# Reading an antibody interface on a Lachnospiraceae phage related protein

The target, a phage related protein from Lachnospiraceae (possibly one domain of it): MDSLQNVLESAGLPAQRGVYTGKKKPAAYYTFLRIMKNAAVNADDKRQGSREMYRVTLFSKADFEEQLEKTLEILEAAGYYINSVDTEEFETETGYWYVPITIEILKE

The starting antibody Fv: VH: EVQLVESGGGVVQPGGSLRLSCVASGFTSSVSLMNWVRQAPGKGLEWVAFVLLGSPFTYYAESVRGRFTISRDDSKNTVFLQMDSLRPEDTAIYYCAKTESQIIGGRRRKTLKHWGQGTLVTVSS VL: QSALTQPASVSGSPGQSITISCTGTSSDVLELRQVSWYRQHPGEAPKAIIFDVSYRPSGISNRFSGSKFGNTASLTISGLQAEDEADYYCAAYVNGQILLFGGGTKVTVL

In silico complex, binder last:
Amino acid sequence: MDSLQNVLESAGLPAQRGVYTGKKKPAAYYTFLRIMKNAAVNADDKRQGSREMYRVTLFSKADFEEQLEKTLEILEAAGYYINSVDTEEFETETGYWYVPITIEILKE
Amino acid sequence: EVQLVESGGGVVQPGGSLRLSCVASGFTSSVSLMNWVRQAPGKGLEWVAFVLLGSPFTYYAESVRGRFTISRDDSKNTVFLQMDSLRPEDTAIYYCAKTESQIIGGRRRKTLKHWGQGTLVTVSS
Amino acid sequence: QSALTQPASVSGSPGQSITISCTGTSSDVLELRQVSWYRQHPGEAPKAIIFDVSYRPSGISNRFSGSKFGNTASLTISGLQAEDEADYYCAAYVNGQILLFGGGTKVTVL
Repeated sequence: MDSLQNVLESAGLPAQRGVYTGKKKPAAYYTFLRIMKNAAVNADDKRQGSREMYRVTLFSKADFEEQLEKTLEILEAAGYYINSVDTEEFETETGYWYVPITIEILKE
Repeated sequence: EVQLVESGGGVVQPGGSLRLSCVASGFTSSVSLMNWVRQAPGKGLEWVAFVLLGSPFTYYAESVRGRFTISRDDSKNTVFLQMDSLRPEDTAIYYCAKTESQIIGGRRRKTLKHWGQGTLVTVSS
Repeated sequence: QSALTQPASVSGSPGQSITISCTGTSSDVLELRQVSWYRQHPGEAPKAIIFDVSYRPSGISNRFSGSKFGNTASLTISGLQAEDEADYYCAAYVNGQILLFGGGTKVTVL
């Protein structure tokens, strides 16, 4: 299984865990953070791994709609469920649109 | 309007090969999830494989893994299914289908909305 | 292997309501996600009639409705008509990208 960073970067944008700390931000990028890790149990009462949830945020100075669709398709193709796509917001201090995405995966 | 046209079906002996094509038109997005779904005579639907156009991601049903290869030619908006080592149980109508996705109320909602008319593959001696 | 179980057949008289069930029956289908329903008339490609449990694509009659409780999804056809005679398939996503179909239900209008 590819790391979430590798999966996001396969969509063509840089990804950084937590916050972007570089002096000069790209025109578009992702951040991601694990927000939950719980044990998972099968219906036959066997422990089979863990359920993990992540917050992925797409940042973009320009129109993000096509990149957002690409992001969601790639995450699903890599085995993630899309729990929610929050309303886009514009951050006036930085000039970025951002779209928070909550995702989930069952890891072995 | 999305239109899907399959071709390449025919009659082949067990162990043979066929290559199916699906020509797609009417897309508004550069990234599309394209599927093959098959239906054996008198039987139900079985998902076979997908490819994400604009990306190298592909997946296969276990029943065809290692024998079938899905691929694309983005310049012609065409998806292919190369079927090798064919067996009698691969006999089916093969449909090309496109996933439609929407975000409504913050939820991602998917369905196979667009289907071709299918192409018949018959594997028999 | 994951499985979605549907009854083999359901019948009703014109004007009645019928319900088709779809139940996840393996450990791999611990949570039905984005259940959809497809109708197939003989000799035709399947057509989506319900997606994400209860949403209708444009052009689909409001006589079709969907619901889910626990690990069972249901398709209800009200005001049954002759044209509703067809095969009906549920489908659900497994592991985010794999689409799993139920075995199908033949609807007969008496």

The site centers on a target helix carrying acidic E69, E73 and E76 beside nonpolar L72, I74 and A77, followed by a strand from Y81 to V85. The heavy chain covers the helix and reaches V85, while the light chain sits around Y81.

Binder residues carry H: or L: for heavy or light chain, and target residues have no prefix. Numbering is sequential along each chain, not by an antibody scheme. Every structure and binding verdict here comes from computation rather than experiment. Each round mutates the parent, meaning the best design so far.

## CDR-H3 and the light-chain loops

Round 1 pairs S to R at position H:101 with S to Y at position L:27. H:S101 grazes E69 and E73, and L:S27 rests against N42. Let's talk about the result: the pair is predicted to hurt binding and is dropped. No reliable pose emerges, so contacts cannot tell us which mutation is responsible.

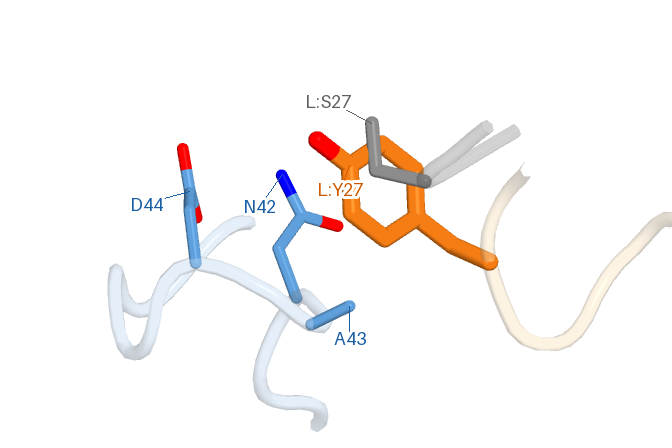
S to Y at position L:27, overlaid on the parent's pose, with the old side chain gray, the new one orange and target N42, A43 and D44 blue. Throughout, dashed lines are the polar contacts of just the one model drawn; only those that persist from model to model count as bonds in the text.

Round 2 combines G to M at position H:106 with R to V at position L:33. H:G106 makes a backbone-to-backbone hydrogen bond with V85, while L:R33 lies against Y81, near R51, and forms a salt bridge with E104. Here's my read on the prediction: probably a loss in affinity, so the parent stays. Methionine keeps the backbone bond and adds packing with V85 and D86, but valine only brushes Y81. Losing the arginine may be the cost, though the pair doesn't isolate it.

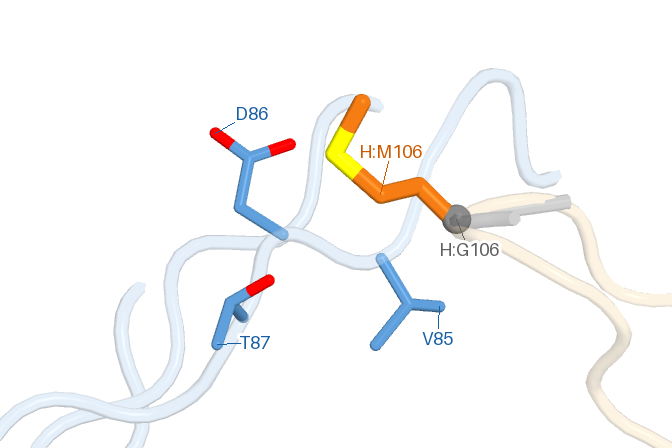
G to M at position H:106, with target V85, D86 and T87.

Round 3 changes N to S at position L:95, where asparagine has a backbone hydrogen bond to Y81. With serine, the binder is predicted to hold the target about as firmly, and the parent stands. L:S95 only skims G79, which suggests the lost bond contributes little.

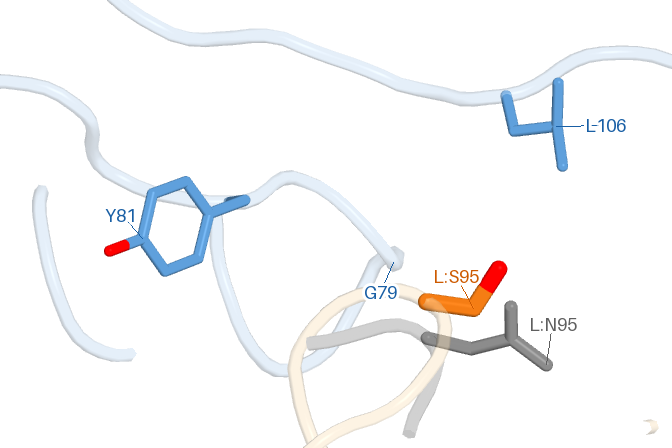
N to S at position L:95, with target G79, Y81 and L106.

## Around the helix at I74 and A77

Round 4 makes F to Y at position H:57 and V to P at position L:94. H:F57 covers I74 and A77, and L:V94 just reaches Y81. With both in place, modelled binding is stronger than for the parent, so both carry forward. Tyrosine extends the packing to A78, proline has no lasting target contact, and L:Q97 gains a hydrogen bond to the A77 backbone. Better helix coverage, a stiffer CDR-L3 or both could explain it.

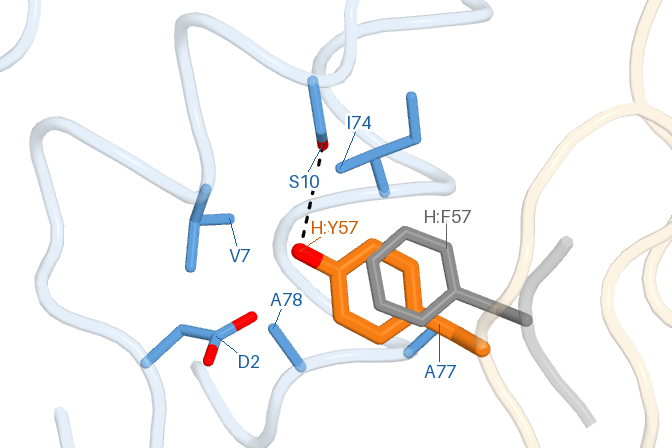
F to Y at position H:57, with target D2, S10, I74, A77 and A78.

Round 5 is S to A at position H:32, a CDR-H1 residue with no persistent target contact. As for the outcome, it is predicted to help binding and joins the parent. Alanine makes no steady contact either, so the contacts don't explain the gain. An effect on loop shape is one possibility.

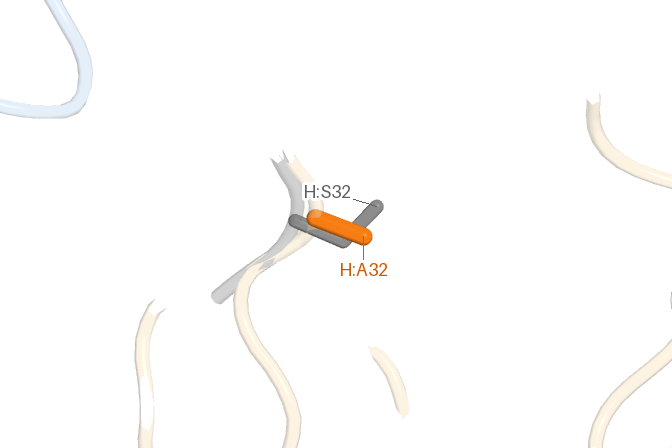
S to A at position H:32, with no target residue near enough to draw.

Round 6 changes L to R at position H:33, where leucine lightly touches E73. My read on this mutation: probably a gain in computed affinity, and it is kept. Arginine only grazes E73, E76 and A77, while H:S101 gains a hydrogen bond to E73 and H:Y57 loses one to D2. Positive charge near the acidic helix plausibly helps, even without a salt bridge of its own.

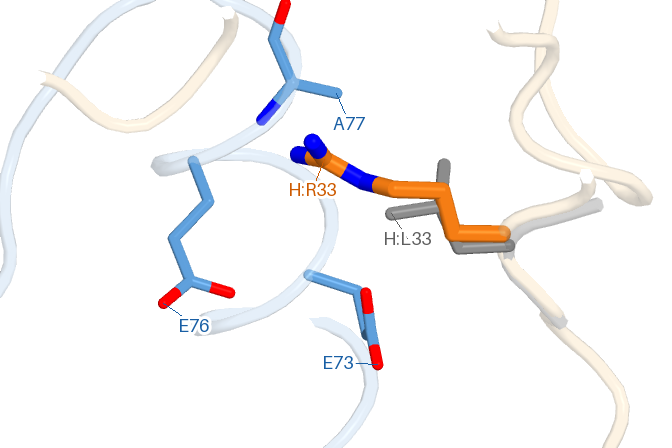
L to R at position H:33, with target E73, E76 and A77.

Round 7 tries S to A at position H:55, where serine makes no steady contact. With alanine, the binder is expected to hold on about as firmly, so the parent is unchanged. The methyl group meets I74 and a few contacts appear elsewhere, but they may be too peripheral to matter.

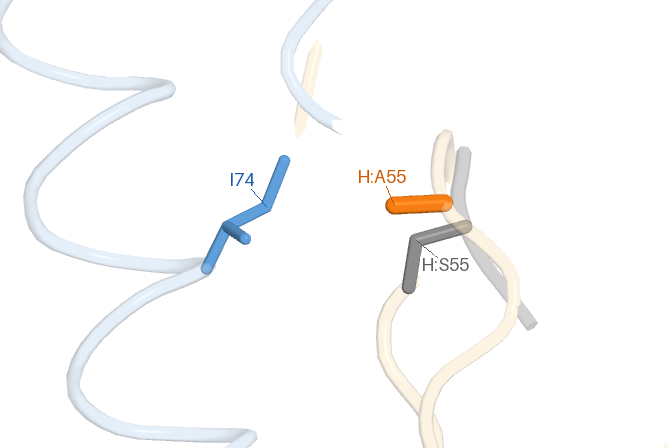
S to A at position H:55, with target I74.

## Along the helix and into the strand

Round 8 makes G to P at position L:96, where glycine skims E76, A77 and G79 through Y81. With proline in place, predicted binding is about the same as for the parent, which stays. Proline settles against E76, G79, Y80 and Y81, and hydrogen bonds form from H:Y57 to D2 and L:P94 to Y81. The L:R33 salt bridge to E104 disappears, so gains and losses may cancel.

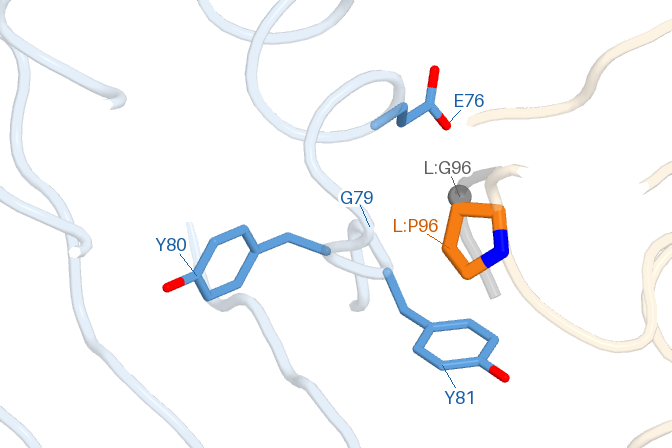
G to P at position L:96, with target E76, G79, Y80 and Y81.

Round 9 changes S to Y at position H:101, whose serine now hydrogen bonds to E73. Let's talk about tyrosine here: it is predicted to hurt binding badly and is discarded. It hydrogen bonds to both E73 and E76, yet H:I103 loses its packing with L72, as does H:R108 with E76. The ring probably crowds its CDR-H3 neighbors out of position.

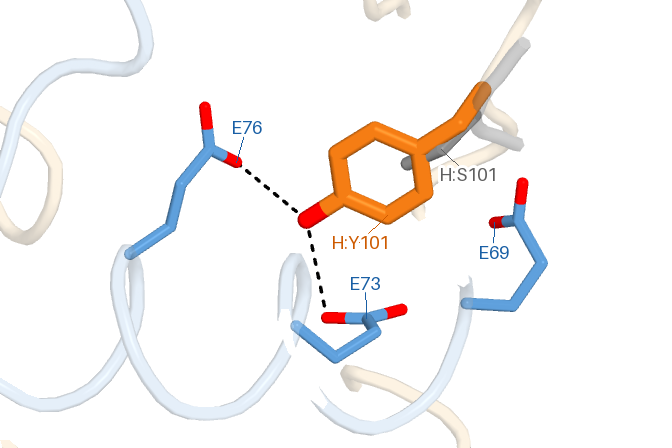
S to Y at position H:101, with target E69, E73 and E76.

Round 10 is L to G at position H:52, where leucine lies across E73, I74 and A77. Here's my read: probably a large loss in modelled affinity, so leucine stays. The variant has no dependable pose to inspect, but removing that side chain likely leaves a hole over the helix and loosens CDR-H2.

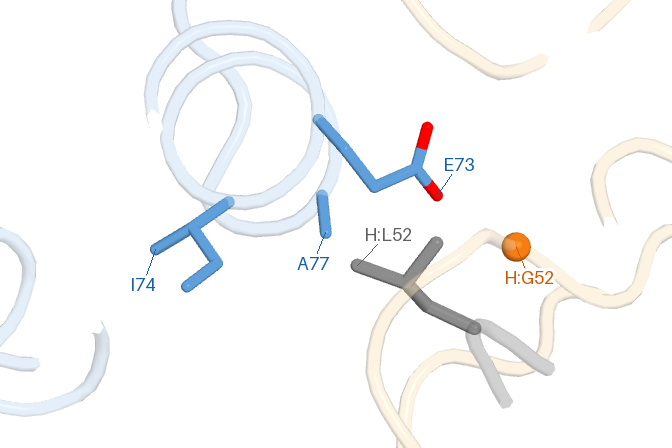
L to G at position H:52, with target E73, I74 and A77.

Round 11 couples T to V at position H:111 with G to P at position L:96. The threonine has no regular target contact, and the glycine brushes the end of the helix and the turn beyond. With both, the binder is predicted to grip about as firmly, and neither is kept. Valine makes no steady contact, while proline again adds packing as the E104 salt bridge goes. Given round 8, valine appears to add little.

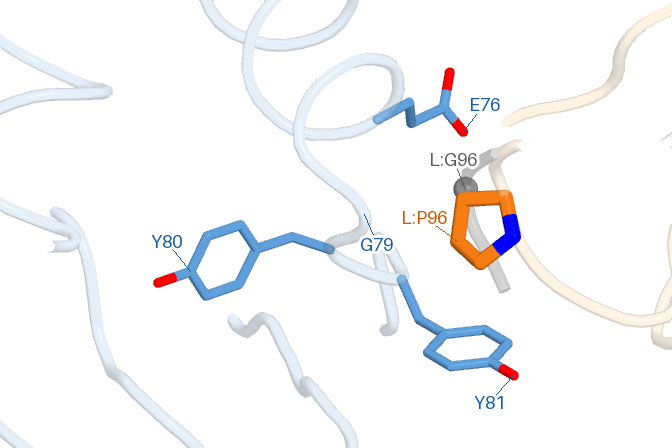
G to P at position L:96 in the double mutant, with target E76, G79, Y80 and Y81.

Round 12 tries G to S at position H:106, the backbone partner of V85. With serine in place, computed binding roughly matches the parent's, so glycine remains. The hydrogen bond survives, as it does with methionine, presumably because it needs only main-chain atoms.

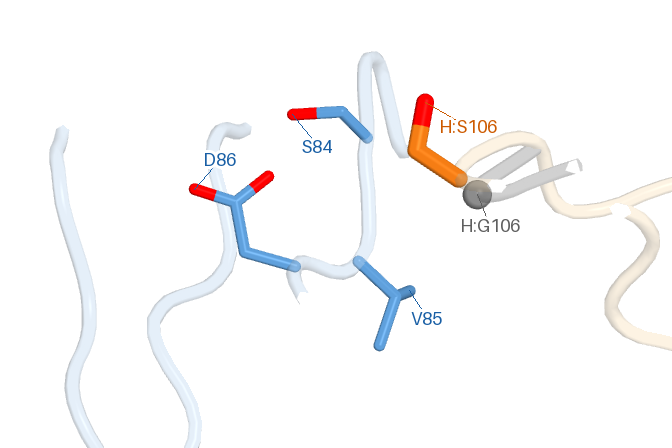
G to S at position H:106, with target S84, V85 and D86.

## The helix face and the Y81 flank

Round 13 combines Y to E at position H:57 with R to Y at position L:33. H:Y57 covers I74, A77 and A78 and hydrogen bonds to S10, while L:R33 contacts Y81 and E104. As for this pair, it is predicted to hurt binding and is dropped. Glutamate retains only A77, and L:Y33 keeps Y81 but trades the salt bridge for a hydrogen bond to the I82 backbone. I suspect a carboxylate suits the nonpolar patch poorly, although either mutation could contribute.

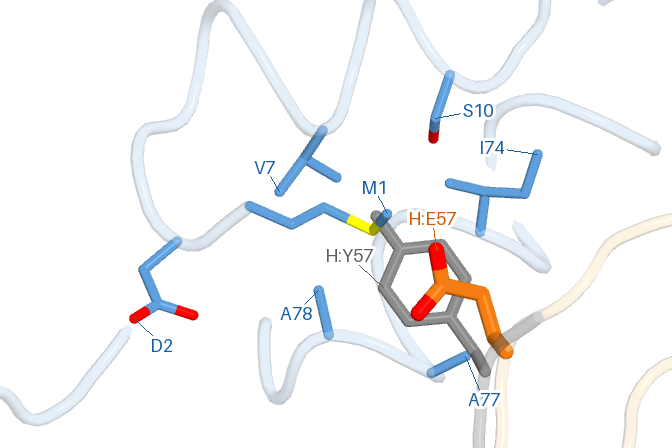
Y to E at position H:57, with target D2, S10, I74, A77 and A78.

Round 14 changes F to L at position H:50, whose ring presses against A77. My read on leucine: probably a large loss in predicted affinity, so phenylalanine stays. Leucine hardly reaches A77, and H:S101 loses its bond to E73. New polar contacts at E66 and R51 evidently don't compensate, suggesting that the ring's reach and shape help seat the helix.

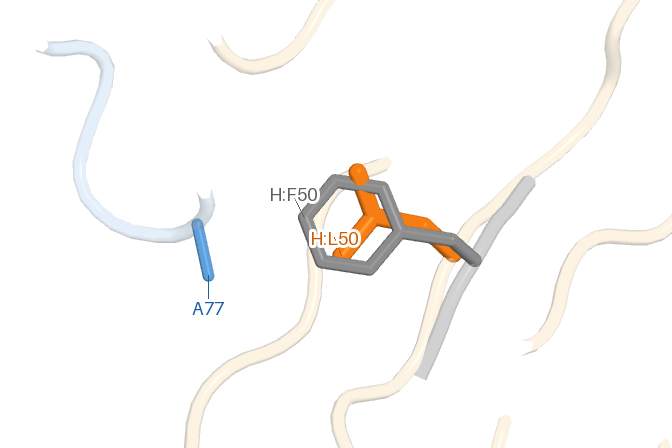
F to L at position H:50, with target A77.

Round 15 makes V to N at position H:31, where valine leans on K70 and E73. With asparagine, the modelled binder holds the target about as firmly, and the parent stands. H:N31 keeps only the K70 contact, so packing against E73 from here seems dispensable.

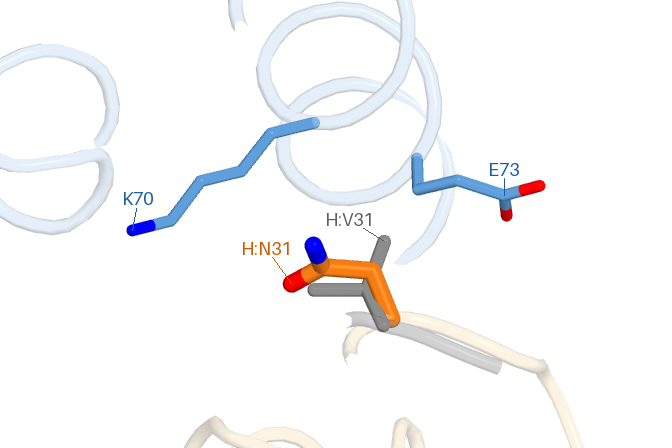
V to N at position H:31, with target K70 and E73.

Round 16 is S to D at position H:101, replacing the serine that hydrogen bonds to E73. With aspartate in place, predicted binding is far weaker than for the parent, so it is rejected. The carboxylate sits close to E69 and E73, likely turning a favorable bond into repulsion.

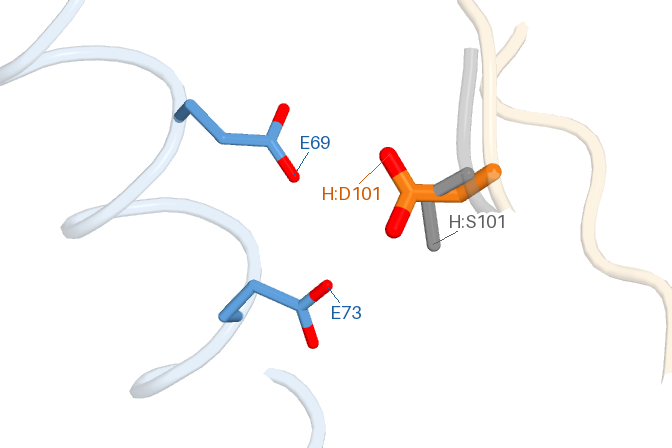
S to D at position H:101, with target E69 and E73.

Round 17 changes Q to G at position L:34, where glutamine rests on Y81. Let's talk about glycine here: it makes no real difference to computed binding and is not kept. The Y81 contact vanishes while H:S30 gains a hydrogen bond to E66, so the loss may be minor or offset.

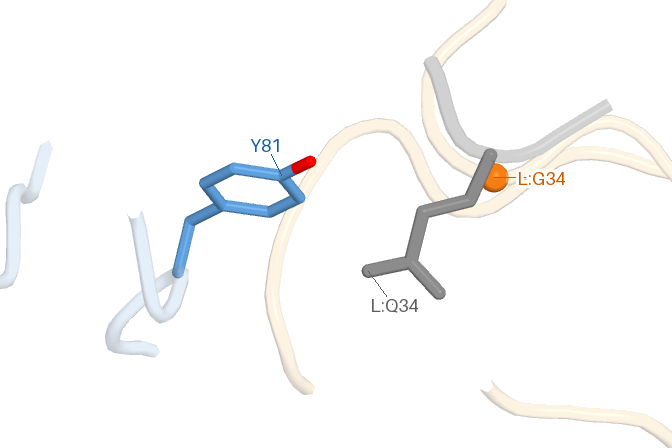
Q to G at position L:34, with target Y81.

## The whole interface

The best design is the parent from round 6: VH: EVQLVESGGGVVQPGGSLRLSCVASGFTSSVARMNWVRQAPGKGLEWVAFVLLGSPYTYYAESVRGRFTISRDDSKNTVFLQMDSLRPEDTAIYYCAKTESQIIGGRRRKTLKHWGQGTLVTVSS VL: QSALTQPASVSGSPGQSITISCTGTSSDVLELRQVSWYRQHPGEAPKAIIFDVSYRPSGISNRFSGSKFGNTASLTISGLQAEDEADYYCAAYPNGQILLFGGGTKVTVL

It carries S to A at position H:32, L to R at position H:33, F to Y at position H:57 and V to P at position L:94. It is predicted to bind far better than the start, with a confidently modelled interface.

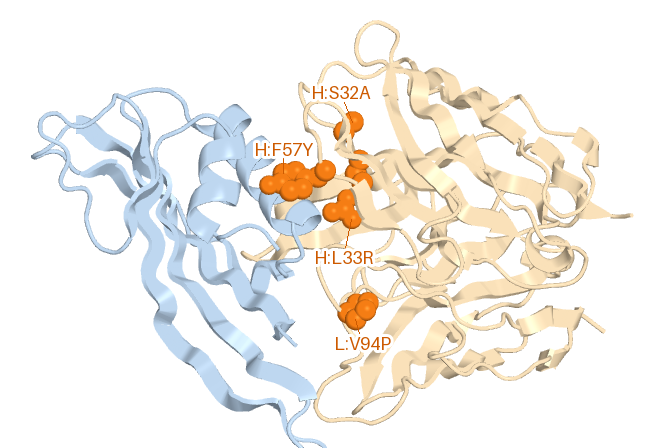
The final complex, with the target pale blue, the binder pale orange and side chains that differ from the start as orange spheres.

The predictions favor substantial nonpolar or aromatic side chains over I74, A77 and A78, supplied by H:F50, H:L52 and H:Y57. Facing the acidic E69, E73 and E76, they favor positive charge, with H:R108 and H:K110 making salt bridges and H:R33 nearby, plus a small neutral hydrogen bond donor at H:101. H:I103 against L72 and V85, the H:106 backbone on V85 and L:Q97 at the helix end complete the core. The roles of H:I103, H:R108, H:K110 and L:Q97 rest on contacts alone, since no round mutates them.

The models tolerate the substitutions tried at H:31, H:55, L:34, L:95 and L:96. They lean toward keeping L:R33, though it is only ever replaced alongside another mutation. What they disfavor most is shrinking H:F50 or H:L52, or putting a bulky ring or negative charge at H:101.